The target is an acylphosphatase from an unclassified Nitratiruptor, possibly one domain of the full protein: MKNCRCRVYGRVQGVWFRKFTQNIANELGVSGWVRNMPDGSVEIEASMPKNVWPKFYEAIKQGPPLARVDRIEVEDIDKSYSGGFEVVR

The starting binder is a nanobody (VHH): QVQLVESGGGLVRTGGSLRLSCAASGSTSGIVYMKWYRQAPGLQREWIATILSNGIVIYASSVEGRFTGSRENEETVYLYLNNLEPEDTAVYYCEVTVLPGGRGYWGQGTQVTVSS

The site is a largely helical patch of the target. One stretch of helix supplies Phe20, Asn23, Ile24, Glu27 and Leu28, another supplies Lys55, Glu58, Ala59 and Gln62, and loops add Trp16, Pro65 and Leu66. It mixes aromatic and aliphatic surface with polar groups that usually need a partner when covered.

The nanobody, numbered sequentially along its chain, starts out using all three CDRs. CDR1 lies against the target's Trp16, Phe20 and Pro65 and makes polar bonds to Asn23 and Glu27. CDR2 spans the two helices, and CDR3 leans on the target's Trp16. Each variant below is made from the working design, meaning the best so far, and is compared with it. All structures and outcomes are computed, not measured in an experiment.

With V32L applied, binding to the target is predicted to be reduced. The binder's Val32, in CDR1, rests against the target's Phe20 and Pro65. Leucine is just as nonpolar, but it is longer and branches farther from the backbone, and with it the complex can no longer be modelled reliably. The space may suit only a compact side chain. Val32 stays.

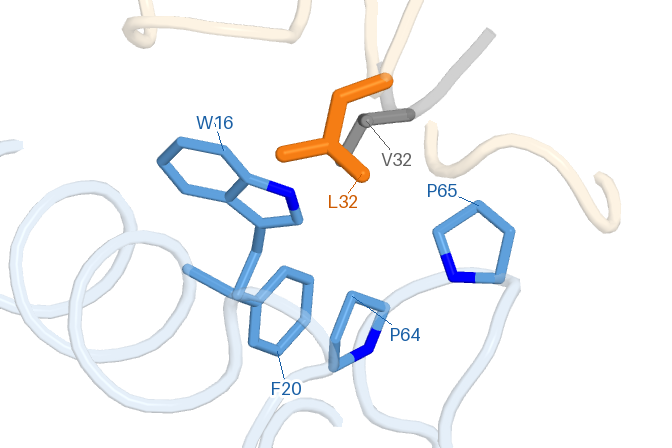
V32L near the target's Trp16, Phe20, Pro64 and Pro65, with the old side chain in gray, the new one in orange and the target's residues in blue. The close-ups each come from a single predicted structure, whose polar contacts are dashed; some don't hold up in repeat predictions, and the text doesn't count them.

The N54G variant is a better predicted binder than the working design. In CDR2, the binder's Asn54 lies against the target's Gln62 and hydrogen-bonds to it. Glycine has no side chain, but it bonds to Gln62 through its backbone, and the binder's Ile56 now reaches that residue too. Removing the side chain may let the loop settle closer, helped by glycine's tolerance of tight turns. N54G is carried forward.

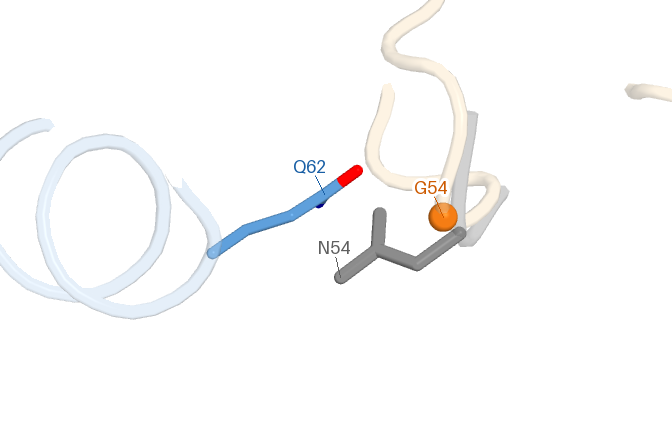
N54G beside the target's Gln62.

In the models, Y33W appears to boost binding. In the working design, the binder's Tyr33 in CDR1 touches the target's Phe20 and Asn23. Tryptophan keeps both and extends to the target's Trp16. Its broader double ring probably covers this aromatic patch more fully, shielding more nonpolar surface from water. The swap joins the working design.

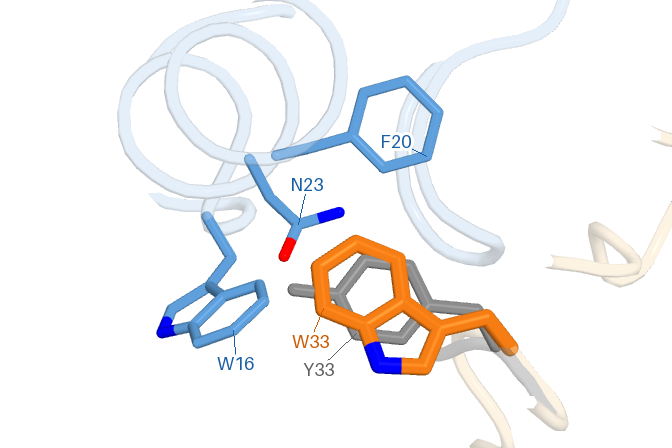
Y33W with the target's Trp16, Phe20 and Asn23.

The computed outcome of I31F+W33F is a loss of binding. Binder position 31, in CDR1, only grazes the target's Pro65, whether it holds isoleucine or phenylalanine. At position 33, phenylalanine keeps the target's Phe20 and Asn23 and picks up Ile24, but gives up Trp16. The binder's Val32 also loses touch with the target's Phe20. Poorer coverage of the aromatic patch is a plausible cause, although the two swaps cannot be judged separately. Neither is kept.

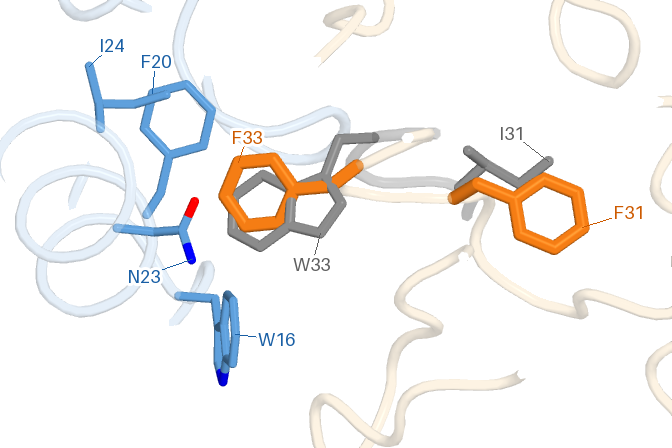
I31F+W33F with the target's Trp16, Phe20, Asn23 and Ile24.

With G54R applied, binding is expected to weaken. The binder's Gly54 sits only lightly against the target's Gln62 in the current model. Arginine lies along Gln62, bonds to it through its own backbone, and adds hydrogen bonds to the backbone of the target's Gln62, Pro65 and Ala67. These richer contacts do not explain the result. Immobilizing a long charged side chain and stripping away its water may cost more than the bonds return, or the loop may simply prefer glycine. Gly54 remains.

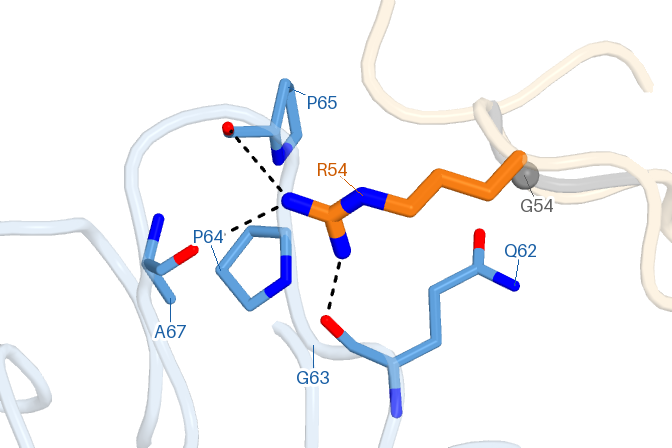
G54R with the target's Gln62, Gly63, Pro64, Pro65 and Ala67.

The W33N+T50K variant is predicted to be a far worse binder than the working design, and it has no dependable binding geometry. Asparagine replaces the large ring that covers the target's Trp16, Phe20 and Asn23. In CDR2, lysine replaces the binder's Thr50, which hydrogen-bonds to the target's Glu27. A positive charge might seem a good match for glutamate, but lysine is much longer than threonine, and the binder's Lys35 already pairs with that charge. Either swap could be responsible, and both are dropped.

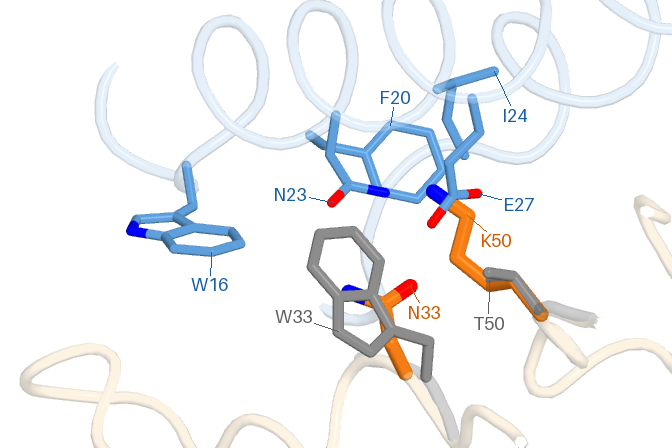
W33N+T50K laid onto the earlier design's pose, with the target's Trp16, Phe20, Asn23, Ile24 and Glu27.

T50L appears to compromise predicted binding severely. Leucine has no hydroxyl to continue the hydrogen bond from the binder's Thr50 to the target's Glu27, and the models find no convincing way to seat this variant. Bulky hydrocarbon beside a carboxylate would keep water away without offering a partner in return. Since this swap is made alone, it points directly to the importance of position 50, probably as a short hydrogen-bond donor. Thr50 is retained.

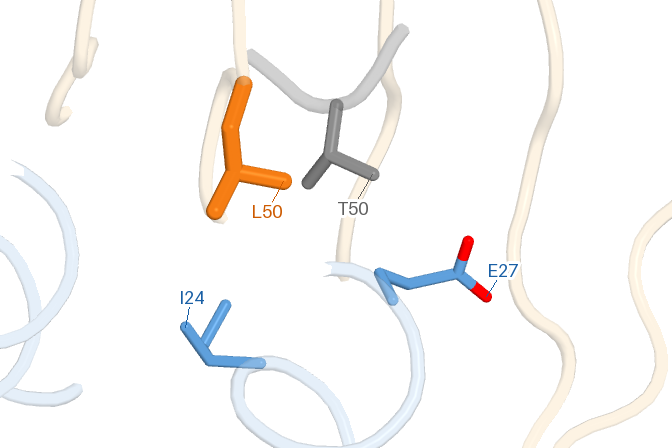
T50L near the target's Ile24 and Glu27.

For K35V, the modelled outcome is a large loss of binding. The binder's Lys35, in CDR1, hydrogen-bonds to the target's Asn23 and forms a salt bridge with Glu27. Valine has neither the reach nor the charge for these jobs, and the placement of the nanobody becomes uncertain. Together with T50L, this suggests that the polar network around the target's Glu27 anchors the complex. The working design keeps Lys35.

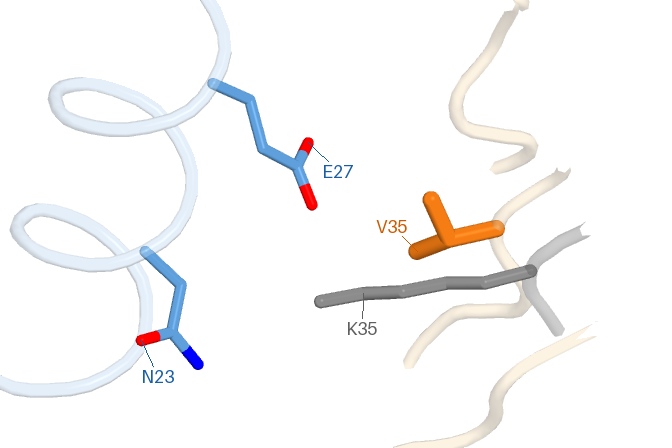
K35V with the target's Asn23 and Glu27.

With S53A applied, predicted binding is roughly maintained. The binder's Ser53, in CDR2, hydrogen-bonds to the target's Gln62 in the starting design, but by now it only brushes Gln62 and Pro65. Alanine likewise just skims Gln62, so the hydroxyl seems to contribute little at this stage. With no clear gain, the swap is not adopted.

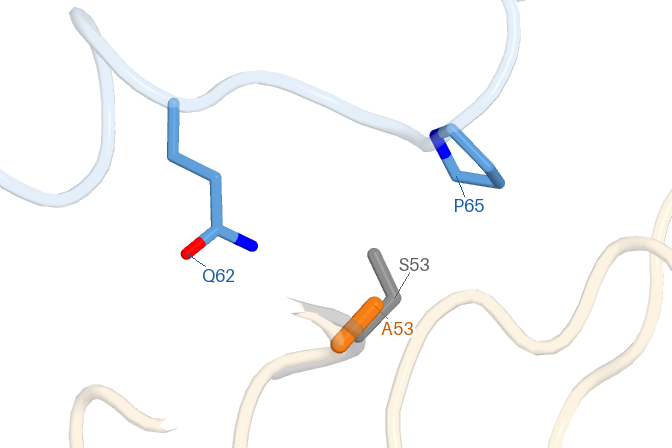
S53A near the target's Gln62 and Pro65.

The I56V+I58L variant is expected to bind better than the working design. Both swaps are in CDR2. The binder's Ile56 touches the target's Glu58 and Gln62, whereas the shorter valine keeps only Gln62. The binder's Ile58 meets the target's Ile24 and Leu28, whereas leucine keeps Ile24 and trades Leu28 for Lys55, whose long hydrocarbon stem can serve as a nonpolar surface. The pair may fit the helices more comfortably, or put less hydrocarbon against the acidic Glu58. Neither swap can be credited alone, and both are carried forward.

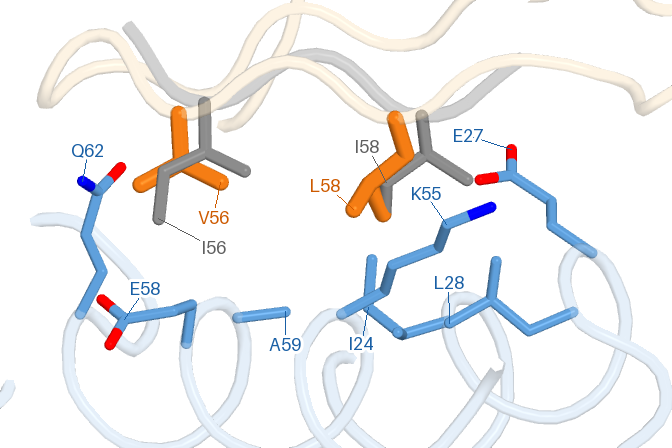
I56V+I58L with the target's Ile24, Glu27, Leu28, Lys55, Glu58, Ala59 and Gln62.

In the calculations, T28I appears to be about neutral for binding. Binder position 28, in CDR1, makes no lasting contact with the target as either threonine or isoleucine. The binder's Leu99 in CDR3 gains a contact with the target's Pro65, but with no evident benefit. A more hydrophobic side chain has little to offer where there is nothing to bury it against, and Thr28 stays.

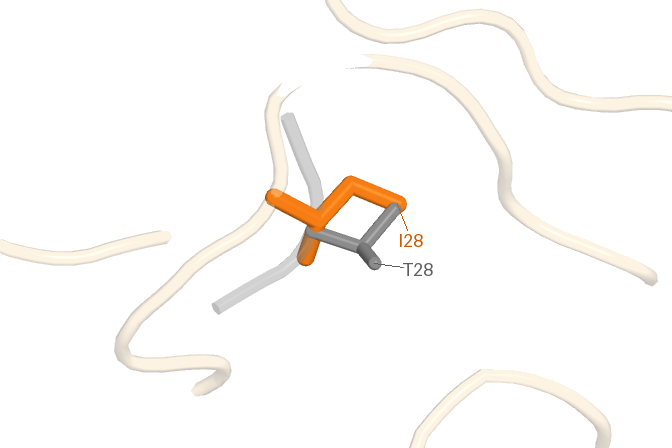
T28I, with no target residue close enough to be drawn.

The predicted outcome of V32L, now made in the updated working design, is a loss of binding. Here the binder's Val32 touches the target's Trp16, Phe20 and Pro65. Leucine exchanges all of these for Pro64, and the binder's neighbouring Trp33 loses the target's Trp16 as well. The longer side chain seems to push this part of CDR1 out of place, which agrees with its earlier result. Valine is kept again.

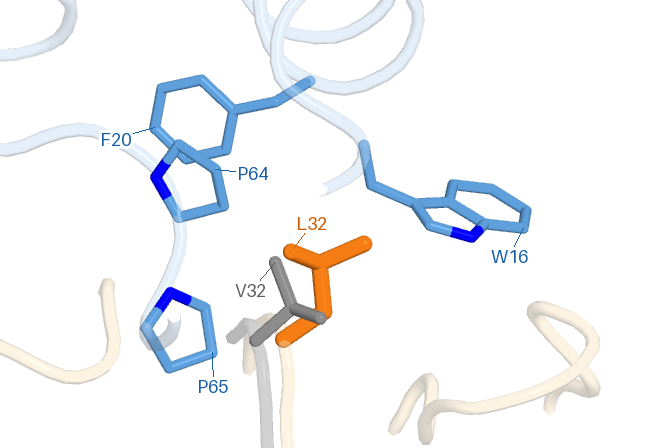
V32L in the updated design, with the target's Trp16, Phe20, Pro64 and Pro65.

With W33Y applied, modelled binding is reduced. This returns the binder's position 33 to its starting residue, and this time tyrosine touches the same target residues as tryptophan: Trp16, Phe20 and Asn23. Merely reaching Trp16 therefore cannot be the whole of tryptophan's advantage, and the area covered probably matters too. The binder's framework Trp47 also loses a hydrogen bond to the target's Glu27, hinting at a shift in how the nanobody sits. Trp33 remains.

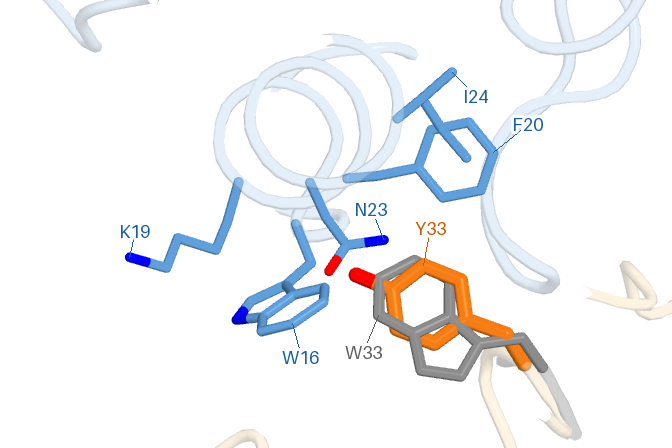
W33Y with the target's Trp16, Lys19, Phe20, Asn23 and Ile24.

The T97N variant is a worse predicted binder than the working design. The binder's Thr97, in CDR3, makes light contact with the target's Trp16, while asparagine finds no consistent partner. Elsewhere, the binder's Val56 gains a backbone hydrogen bond to the target's Gln62, and the binder's Trp47 loses its bond to the target's Glu27. Threonine's methyl group may suit the aromatic neighbour better, or its branched shape may help support CDR3. The swap is set aside.

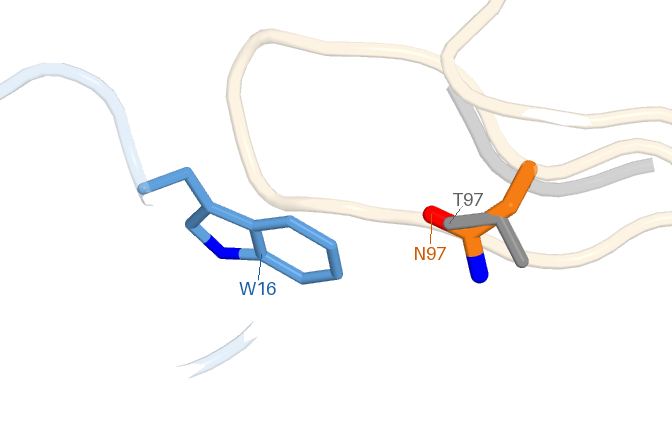
T97N near the target's Trp16.

According to the models, G30V appears to boost binding. The binder's Gly30, in CDR1, hardly reaches the target's Pro65, whereas valine rests against the proline ring. A small nonpolar side chain probably fills unused space at the edge of the interface, and it may also make the loop less flexible. G30V enters the working design.

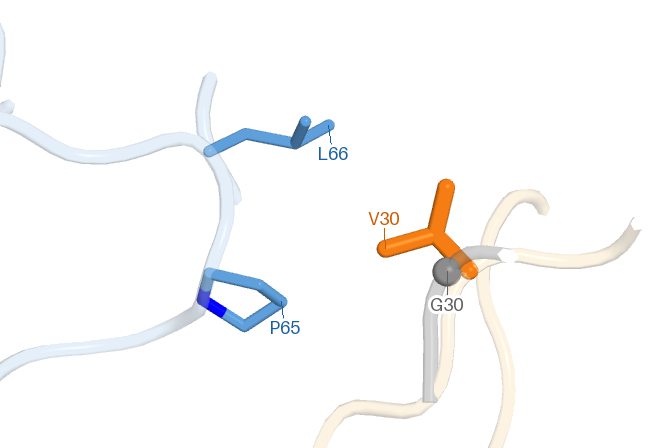
G30V with the target's Pro65 and Leu66.

The computed outcome of L58Y is a large loss of binding. The binder's Leu58 in CDR2 fits against the target's Ile24 and Lys55, and with tyrosine there, no trustworthy arrangement of the complex emerges. Both isoleucine and leucine are accommodated at this position, so the long, rigid ring and its hydroxyl are probably too much for the space between the helices. Leu58 stays.

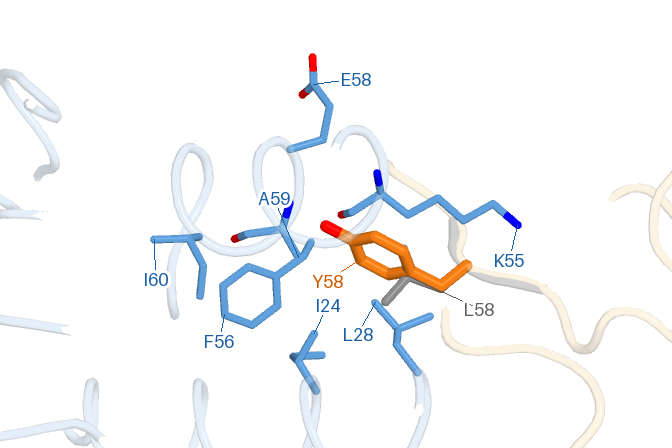
L58Y laid onto the earlier design's pose, with the target's Ile24, Leu28, Lys55, Phe56, Glu58, Ala59 and Ile60.

The best design overall carries G30V+Y33W+N54G+I56V+I58L. It has a confidently modelled interface and is predicted to bind far better than the starting nanobody.

Its sequence is: QVQLVESGGGLVRTGGSLRLSCAASGSTSVIVWMKWYRQAPGLQREWIATILSGGVVLYASSVEGRFTGSRENEETVYLYLNNLEPEDTAVYYCEVTVLPGGRGYWGQGTQVTVSS

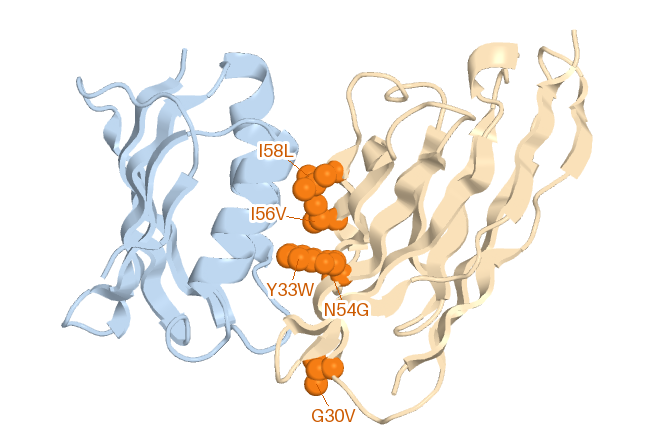
The whole final complex, with the target in pale blue, the binder in pale orange and the side chains that differ from the start as orange spheres.

For this target, the predictions favor a polar anchor surrounded by closely fitted nonpolar side chains. The anchor centres on the target's Glu27. It calls for a long, positive side chain at binder position 35, where lysine also bonds to the target's Asn23, and a short hydrogen-bond donor at position 50, where threonine serves. The binder's Trp47 adds a further bond to Glu27. Nonpolar replacements at 35 or 50 are among the most damaging swaps in the models.

Over the target's Trp16 and Phe20, the predictions favor a broad tryptophan ring at binder position 33 beside a compact valine at 32. The binder's Thr97 and Leu99 also meet Trp16, and its Val30 covers the target's Pro65. Along the helices, the favored arrangement has glycine at binder position 54, bonding to the target's Gln62 through its backbone, and moderate aliphatic side chains at 56 and 58. The binder's Leu52, against the target's Phe20, Ala59 and Gln62, and the salt bridge from its framework Glu64 to the target's Lys55 complete the modelled interface, though neither is tested by a swap.

The predictions argue against extra length at binder position 32, a smaller ring at 33, arginine at 54, tyrosine at 58 and asparagine at 97, while the swaps tried at 28 and 53 make little difference. In these models, added bulk helps where there is nearby nonpolar surface left to cover, and extra hydrogen bonds are no guarantee of a better design.